The starting design is a 64-residue helical minibinder set against an SMI1 / KNR4 family protein from Bacillus. All structures and outcomes here are computed, and none has been measured.

Target sequence: MQNTIILKSLDSLKQRLSKANNKLNLQNEQGNTSTVTCSFNSPVEQREIKSFENNTEWTLPIDYKIFLQQHNGARIFEMLLEGDINIGGGISIFSLNEIEVTHSNLQLPKDVYPIAHVHENYLVVDNSKARSNSPDYLLLGDDILDLHPLHSNFEIFLDRYIVSQGSSFWRWNMYTAAEYYKINTTEN

Starting binder: MKKYPGFESRQVLKIFDYLAEKYGDVDPDYILDLVDDVVEYAQTHEELFEEVRALIEAFREANQ

Folding the sequences together gives this model.
Amino acid sequence: MQNTIILKSLDSLKQRLSKANNKLNLQNEQGNTSTVTCSFNSPVEQREIKSFENNTEWTLPIDYKIFLQQHNGARIFEMLLEGDINIGGGISIFSLNEIEVTHSNLQLPKDVYPIAHVHENYLVVDNSKARSNSPDYLLLGDDILDLHPLHSNFEIFLDRYIVSQGSSFWRWNMYTAAEYYKINTTEN
Amino acid sequence: MKKYPGFESRQVLKIFDYLAEKYGDVDPDYILDLVDDVVEYAQTHEELFEEVRALIEAFREANQ
Repeated sequence: MQNTIILKSLDSLKQRLSKANNKLNLQNEQGNTSTVTCSFNSPVEQREIKSFENNTEWTLPIDYKIFLQQHNGARIFEMLLEGDINIGGGISIFSLNEIEVTHSNLQLPKDVYPIAHVHENYLVVDNSKARSNSPDYLLLGDDILDLHPLHSNFEIFLDRYIVSQGSSFWRWNMYTAAEYYKINTTEN
Repeated sequence: MKKYPGFESRQVLKIFDYLAEKYGDVDPDYILDLVDDVVEYAQTHEELFEEVRALIEAFREANQ
């Protein structure tokens, strides 16, 4: 039996949060520190996941379902100003309801669906790849909703995000020069 | 809304909404100017909201 990266990543993060009274200090990409917090929803029942898949005709990826069975959505590394004022940020991992609402609001095609929002981007699932158990089903949706392959799945993405202290690590991966230009605009 | 390094647009909107709600009697154009100050202080982790309160009180006094 394979222990999933999801469960290991969550356990490690929750241990850090517990030791730090649910407030972590992270170093951002500019080298400055920020105070962050996390929140985790209650688990979703297996019958609700099956009902969701039947109603939407979507197949949720196995690693994402393992997460949902722990938490039906979560917020990881939300920024706290003055230790108290939550101004969001980090990664918003969607509940089943948020997947449907966000899909509708973004007017996405039926063959993809969003499962998270992170750093002004959406993590989007290619439904046909999820249906075929492909290990690289994630797409990145930018602010104009161009969908680009991430060549990753949810458990690897989330583990890298947590280990990198909430960095935009996917922008610094080894993309080809053409892919690098396509993803990165002029930076300021 | 202008872009602020290290902050997402959704975060900047939450900062504006927080200030506008808390200081609802103050001109929204001044609240927009304060967003720059809030972002700057947040990056230094200093006593952000004490400074914001002092600026708002000075603005109210000047516009009585």

The binder's first helix and the loop before it run from a polar patch of the target (H117, H119, E120, Y122) to a hydrophobic one (M79, L81, I85, I87). Its third helix sits against target L81 and E82 and reaches T33 and S34. Each trial makes one substitution in the parent sequence, meaning the best design so far.

Q: Does E50R make this a better or a worse binder?

A: A worse one, by prediction. Binder E50, in helix 3, has no steady contact with the target, yet reversing its charge leaves the binder without a reliable placement. The contacts don't explain why.

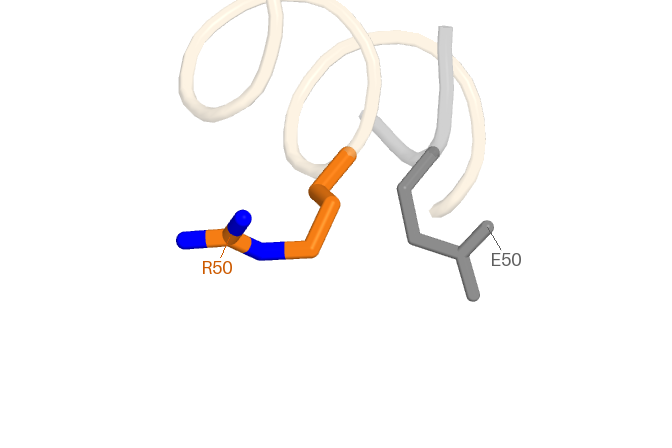
E50R, with no target residue close enough to draw; close-ups show the old side chain in gray, the new one in orange and target residues in blue. Each close-up shows one of several predicted models, with close polar atoms joined by dashes; the discussion ignores those that don't recur across predictions.

Q: What happens to binding if we go with R10W?

A: Predicted binding gets much weaker. Binder R10, in helix 1, hydrogen-bonds to target H117 and Y122 and lies against H117. With tryptophan there is no convincing docked structure. A rigid indole probably cannot copy the reach and hydrogen bonding of arginine.

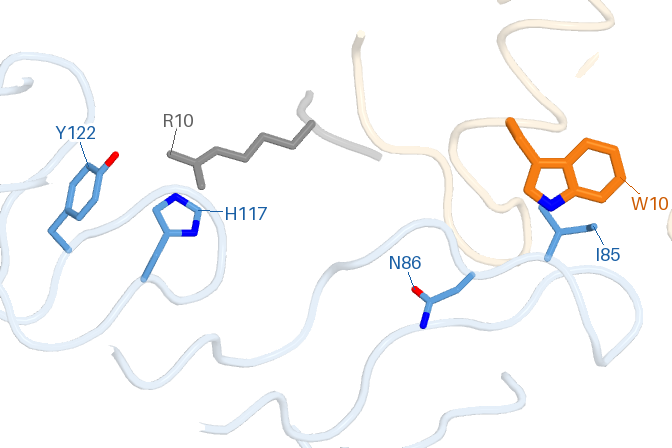
R10W overlaid on the parent's pose, near target I85, N86, H117 and Y122.

Q: Would you expect Q11P to improve, impair or maintain binding?

A: It likely impairs it severely. Binder Q11 rests on target I87, G88 and G89 and hydrogen-bonds to the G88 backbone. The proline variant has no dependable pose. Proline cannot make that side-chain bond, and it may also distort helix 1.

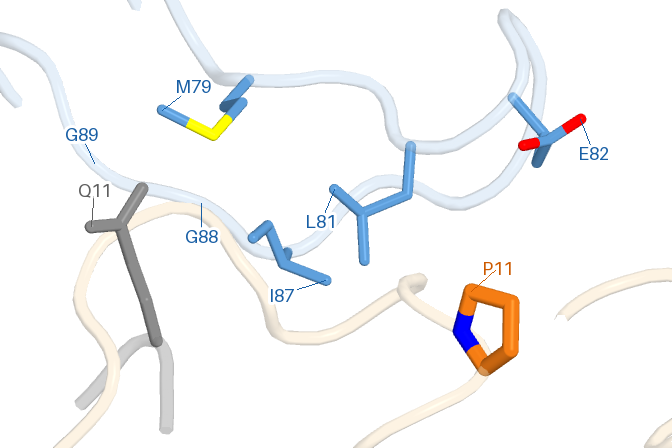
Q11P overlaid on the parent's pose, near target I87, G88 and G89.

Q: Is the binder better or worse with L48M?

A: Neither; its predicted binding stays comparable. In helix 3, methionine touches target L81 and E82 as leucine does and keeps the backbone hydrogen bond to E82. Binder F49 adds its own backbone bond to E82, with no clear benefit. Either hydrophobic side chain seems to serve, and the parent keeps leucine.

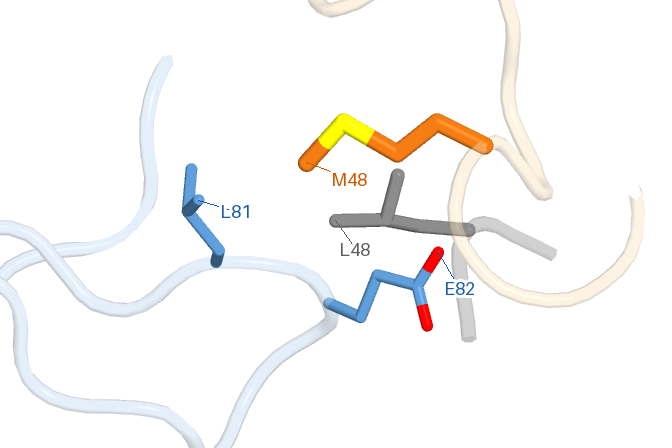
L48M beside target L81 and E82.

Q: What does E8D do to binding?

A: It weakens it in the prediction. Binder E8, in the loop before helix 1, lies against target H119 and E120 and hydrogen-bonds to the E120 backbone. Aspartate keeps the charge, but the pose becomes uncertain, perhaps because a side chain one carbon shorter cannot reach as far.

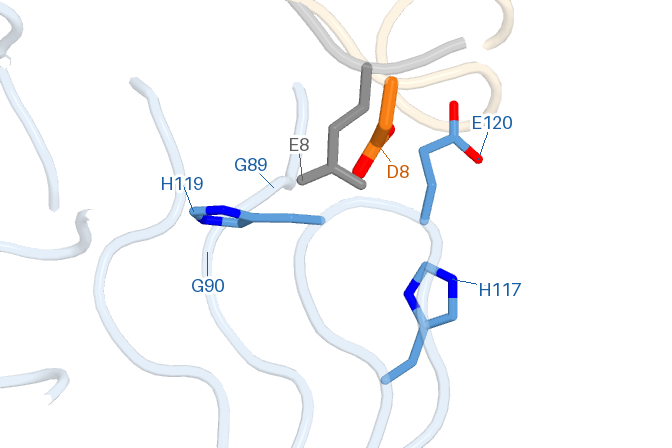
E8D near target H117, H119 and E120.

Q: Is E8N likely to improve, impair or maintain binding?

A: It is expected to impair it heavily. Asparagine is as short as aspartate and also uncharged, and again the binder finds no trustworthy position. The larger drop suggests that both length and negative charge matter beside target H119.

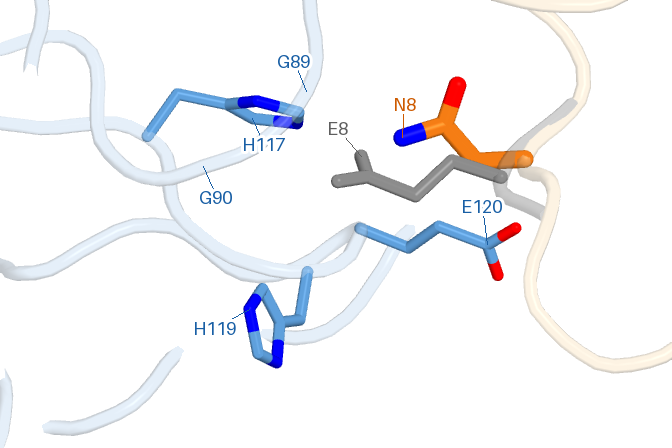
E8N near target H117, H119 and E120.

Q: Does V39A give us a better or a worse binder?

A: A much better one, by prediction. Position 39 is in helix 2, and neither valine nor alanine there contacts the target steadily, but the whole pose shifts. Binder K3 gains a salt bridge with target D143. Binder H45 moves onto target M79 and I87, while binder F7 loses touch with them.

The effect appears indirect: a smaller side chain may let the helices settle differently and present a better-fitting face. V39A joins the parent sequence.

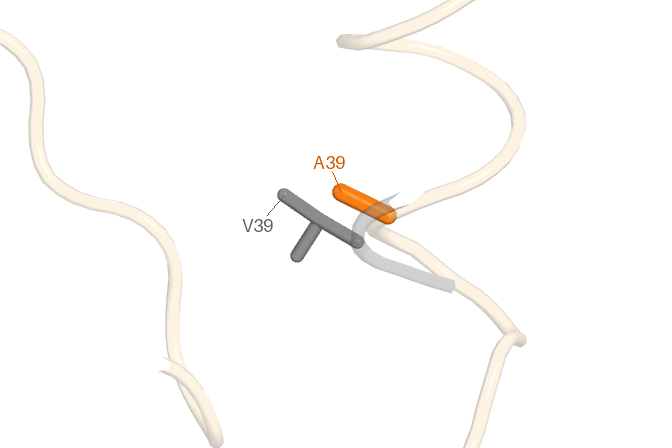
V39A with the old binder overlaid on the new pose, and no target residue close enough to draw.

Q: What happens to binding with F49R?

A: Modelled binding falls sharply. Binder F49, in helix 3, covers target L81, E82 and I85, and the arginine variant cannot be placed with confidence. Arginine could in principle pair with E82, but the leucine and isoleucine probably need a hydrophobic partner.

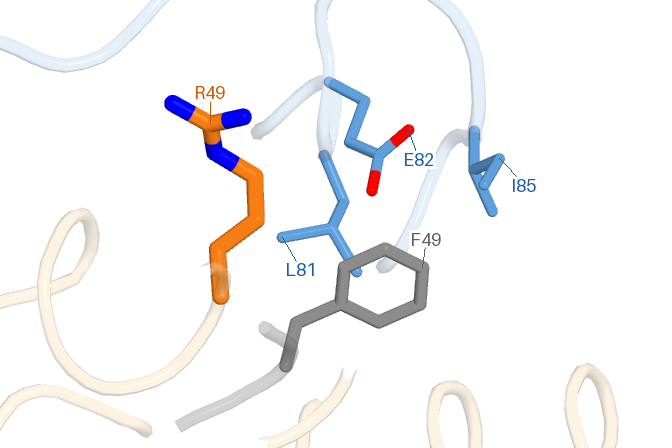
F49R beside target L81, E82 and I85.

Q: Should we expect E46I to improve, impair or maintain binding?

A: It likely impairs it badly. In the current parent, binder E46 in helix 3 leans on target L81. Isoleucine looks like a natural neighbour for leucine, yet no reliable complex emerges. Its branching close to the backbone may fit poorly here, though the contacts alone don't settle the cause.

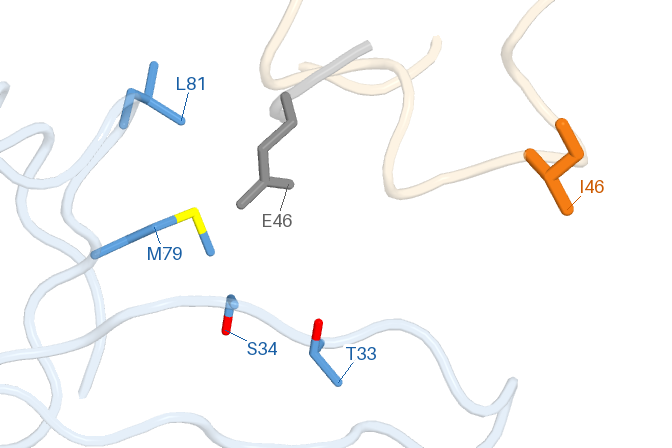
E46I overlaid on the parent's pose, near target T33, S34, M79 and L81.

Q: Does F49P leave the binder better or worse?

A: Far worse, in the prediction, with no credible pose. Proline removes the ring that covers target L81, E82 and I85, and it may bend helix 3 too. Together with F49R, this points to a need for a large hydrophobic side chain here.

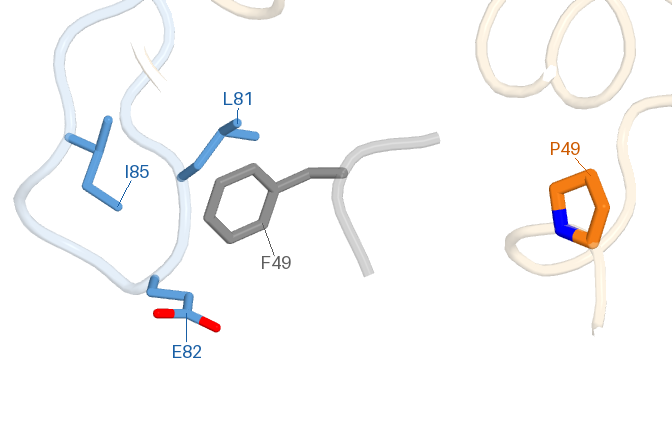
F49P overlaid on the parent's pose, near target L81, E82 and I85.

Q: How does binding respond to H45Y?

A: It is predicted to improve. Binder H45, at the start of helix 3, sits on target M79 and I87, and tyrosine keeps those partners. Its larger ring plausibly covers these nonpolar side chains better. The gain comes even though binder E50 now lies close to the like-charged target E82. H45Y is carried forward alongside V39A.

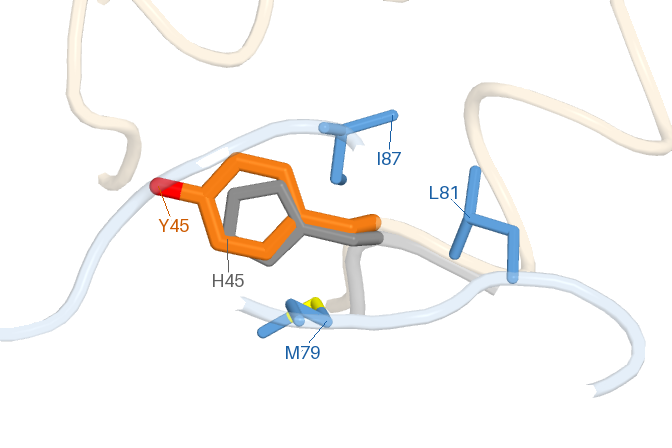
H45Y beside target M79, L81 and I87.

Q: Will S9K improve, impair or maintain binding?

A: It likely maintains it. Binder S9, at the start of helix 1, hydrogen-bonds to target E120 through its backbone, and lysine does the same. The added positive charge forms no salt bridge, so the side chain seems to matter little. The parent keeps serine.

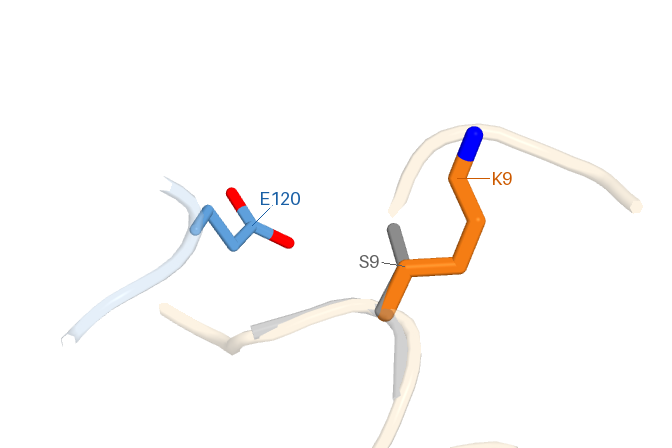
S9K beside target E120.

Q: Is K14R a change for the better or the worse?

A: Neither; predicted binding is about the same. In helix 1, arginine rests on target I87 as lysine does and adds a hydrogen bond to target N86. That bond may gain little over the ones both groups could make with water. Lysine stays.

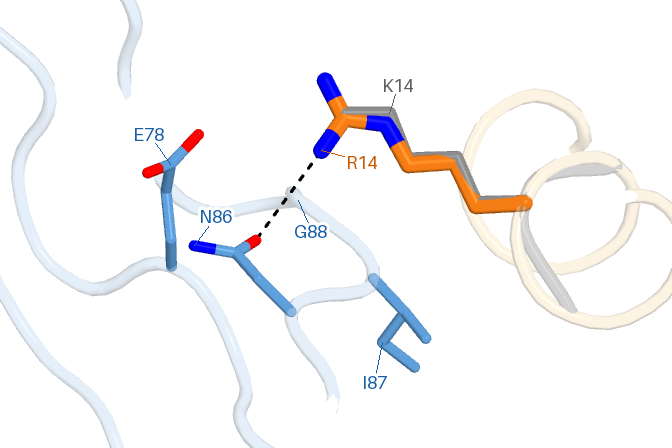
K14R near target N86, I87 and G88.

Q: What happens to binding if we choose I15W?

A: It gets far weaker in the model. Binder I15, in helix 1, nestles against target L81 and I87, and tryptophan still touches both. The list of partners therefore doesn't explain the loss, but the bulky ring may be too large for the space.

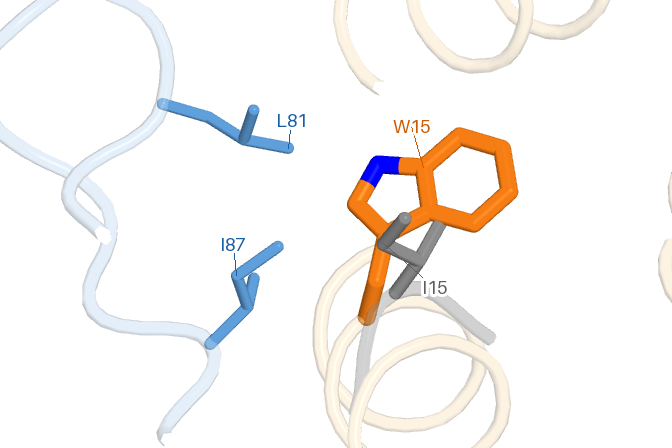
I15W beside target L81 and I87.

Q: Would I15M improve, impair or maintain binding?

A: It likely maintains it. Methionine also meets target L81 and I87, and it is flexible and close to isoleucine in size. That fits the idea of a site suited to a medium-sized hydrophobic residue. The parent retains isoleucine.

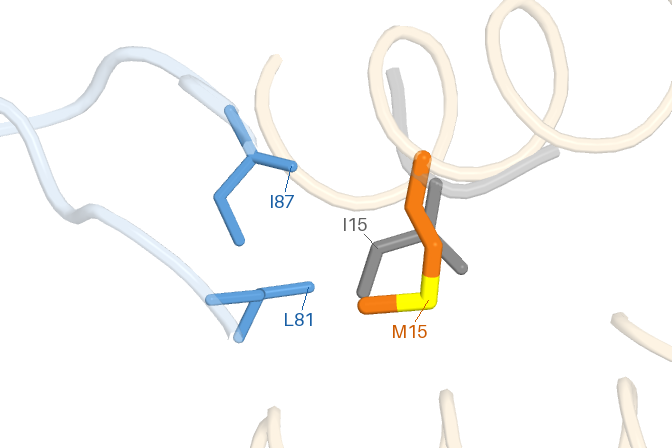
I15M beside target L81 and I87.

Q: Does E8P make a better or a worse binder?

A: A far worse one, by prediction. Proline still touches target E120 but loses the contact that glutamate makes with target H119. Binder S9 also loses its backbone hydrogen bond to E120, and binder Q11 comes off target I87. Like aspartate and asparagine, proline lacks glutamate's reach, and its rigidity probably reshapes the loop as well.

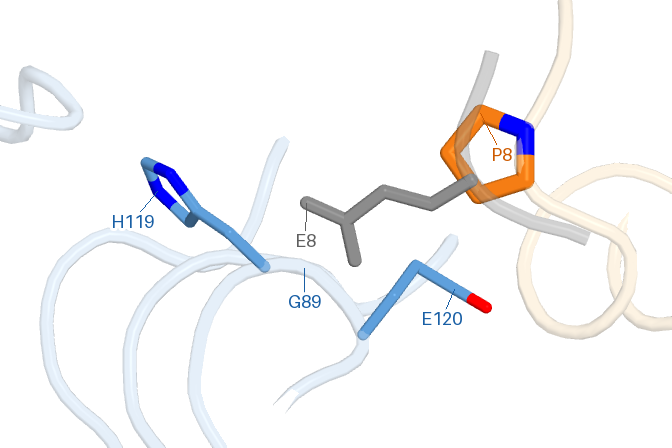
E8P near target G89, H119 and E120.

The best design carries V39A and H45Y. It has a confidently modelled interface and is predicted to bind far better than the starting design.

Final binder: MKKYPGFESRQVLKIFDYLAEKYGDVDPDYILDLVDDVAEYAQTYEELFEEVRALIEAFREANQ

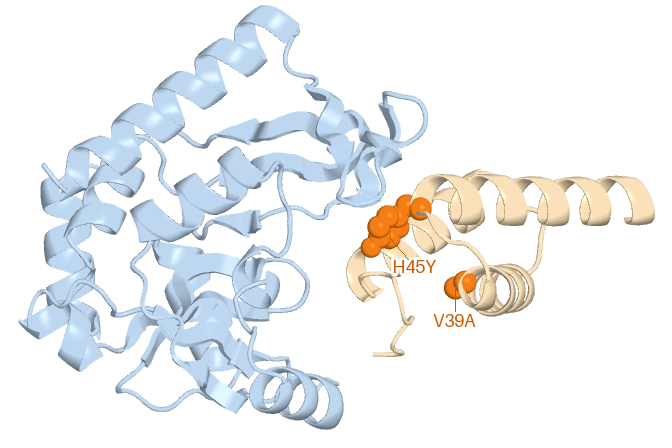
The final complex, with the target in pale blue, the binder in pale orange and the side chains changed from the start as orange spheres.

So what does this target want? On its hydrophobic patch of M79, L81, I85 and I87, the predictions favor nonpolar side chains of the right size: isoleucine or methionine at binder position 15, phenylalanine at 49, and tyrosine over histidine at 45. Away from the interface, they favor alanine over valine at 39.

On the polar side, they favor keeping the binder's long side chains: E8 against target H119 and E120, R10 bonding to target H117 and Y122, and Q11 bonding to the target's G88 backbone. The final model also has salt bridges from binder K3 to target E120 and D143, and from binder R53 to target E82, though no trial tests those binder residues. Binder positions 9, 14 and 48 tolerate the substitutions tried.

The predictions argue against proline at binder positions 8, 11 and 49, shorter side chains at 8, tryptophan at 10 or 15, isoleucine at 46, and arginine at 49 or 50.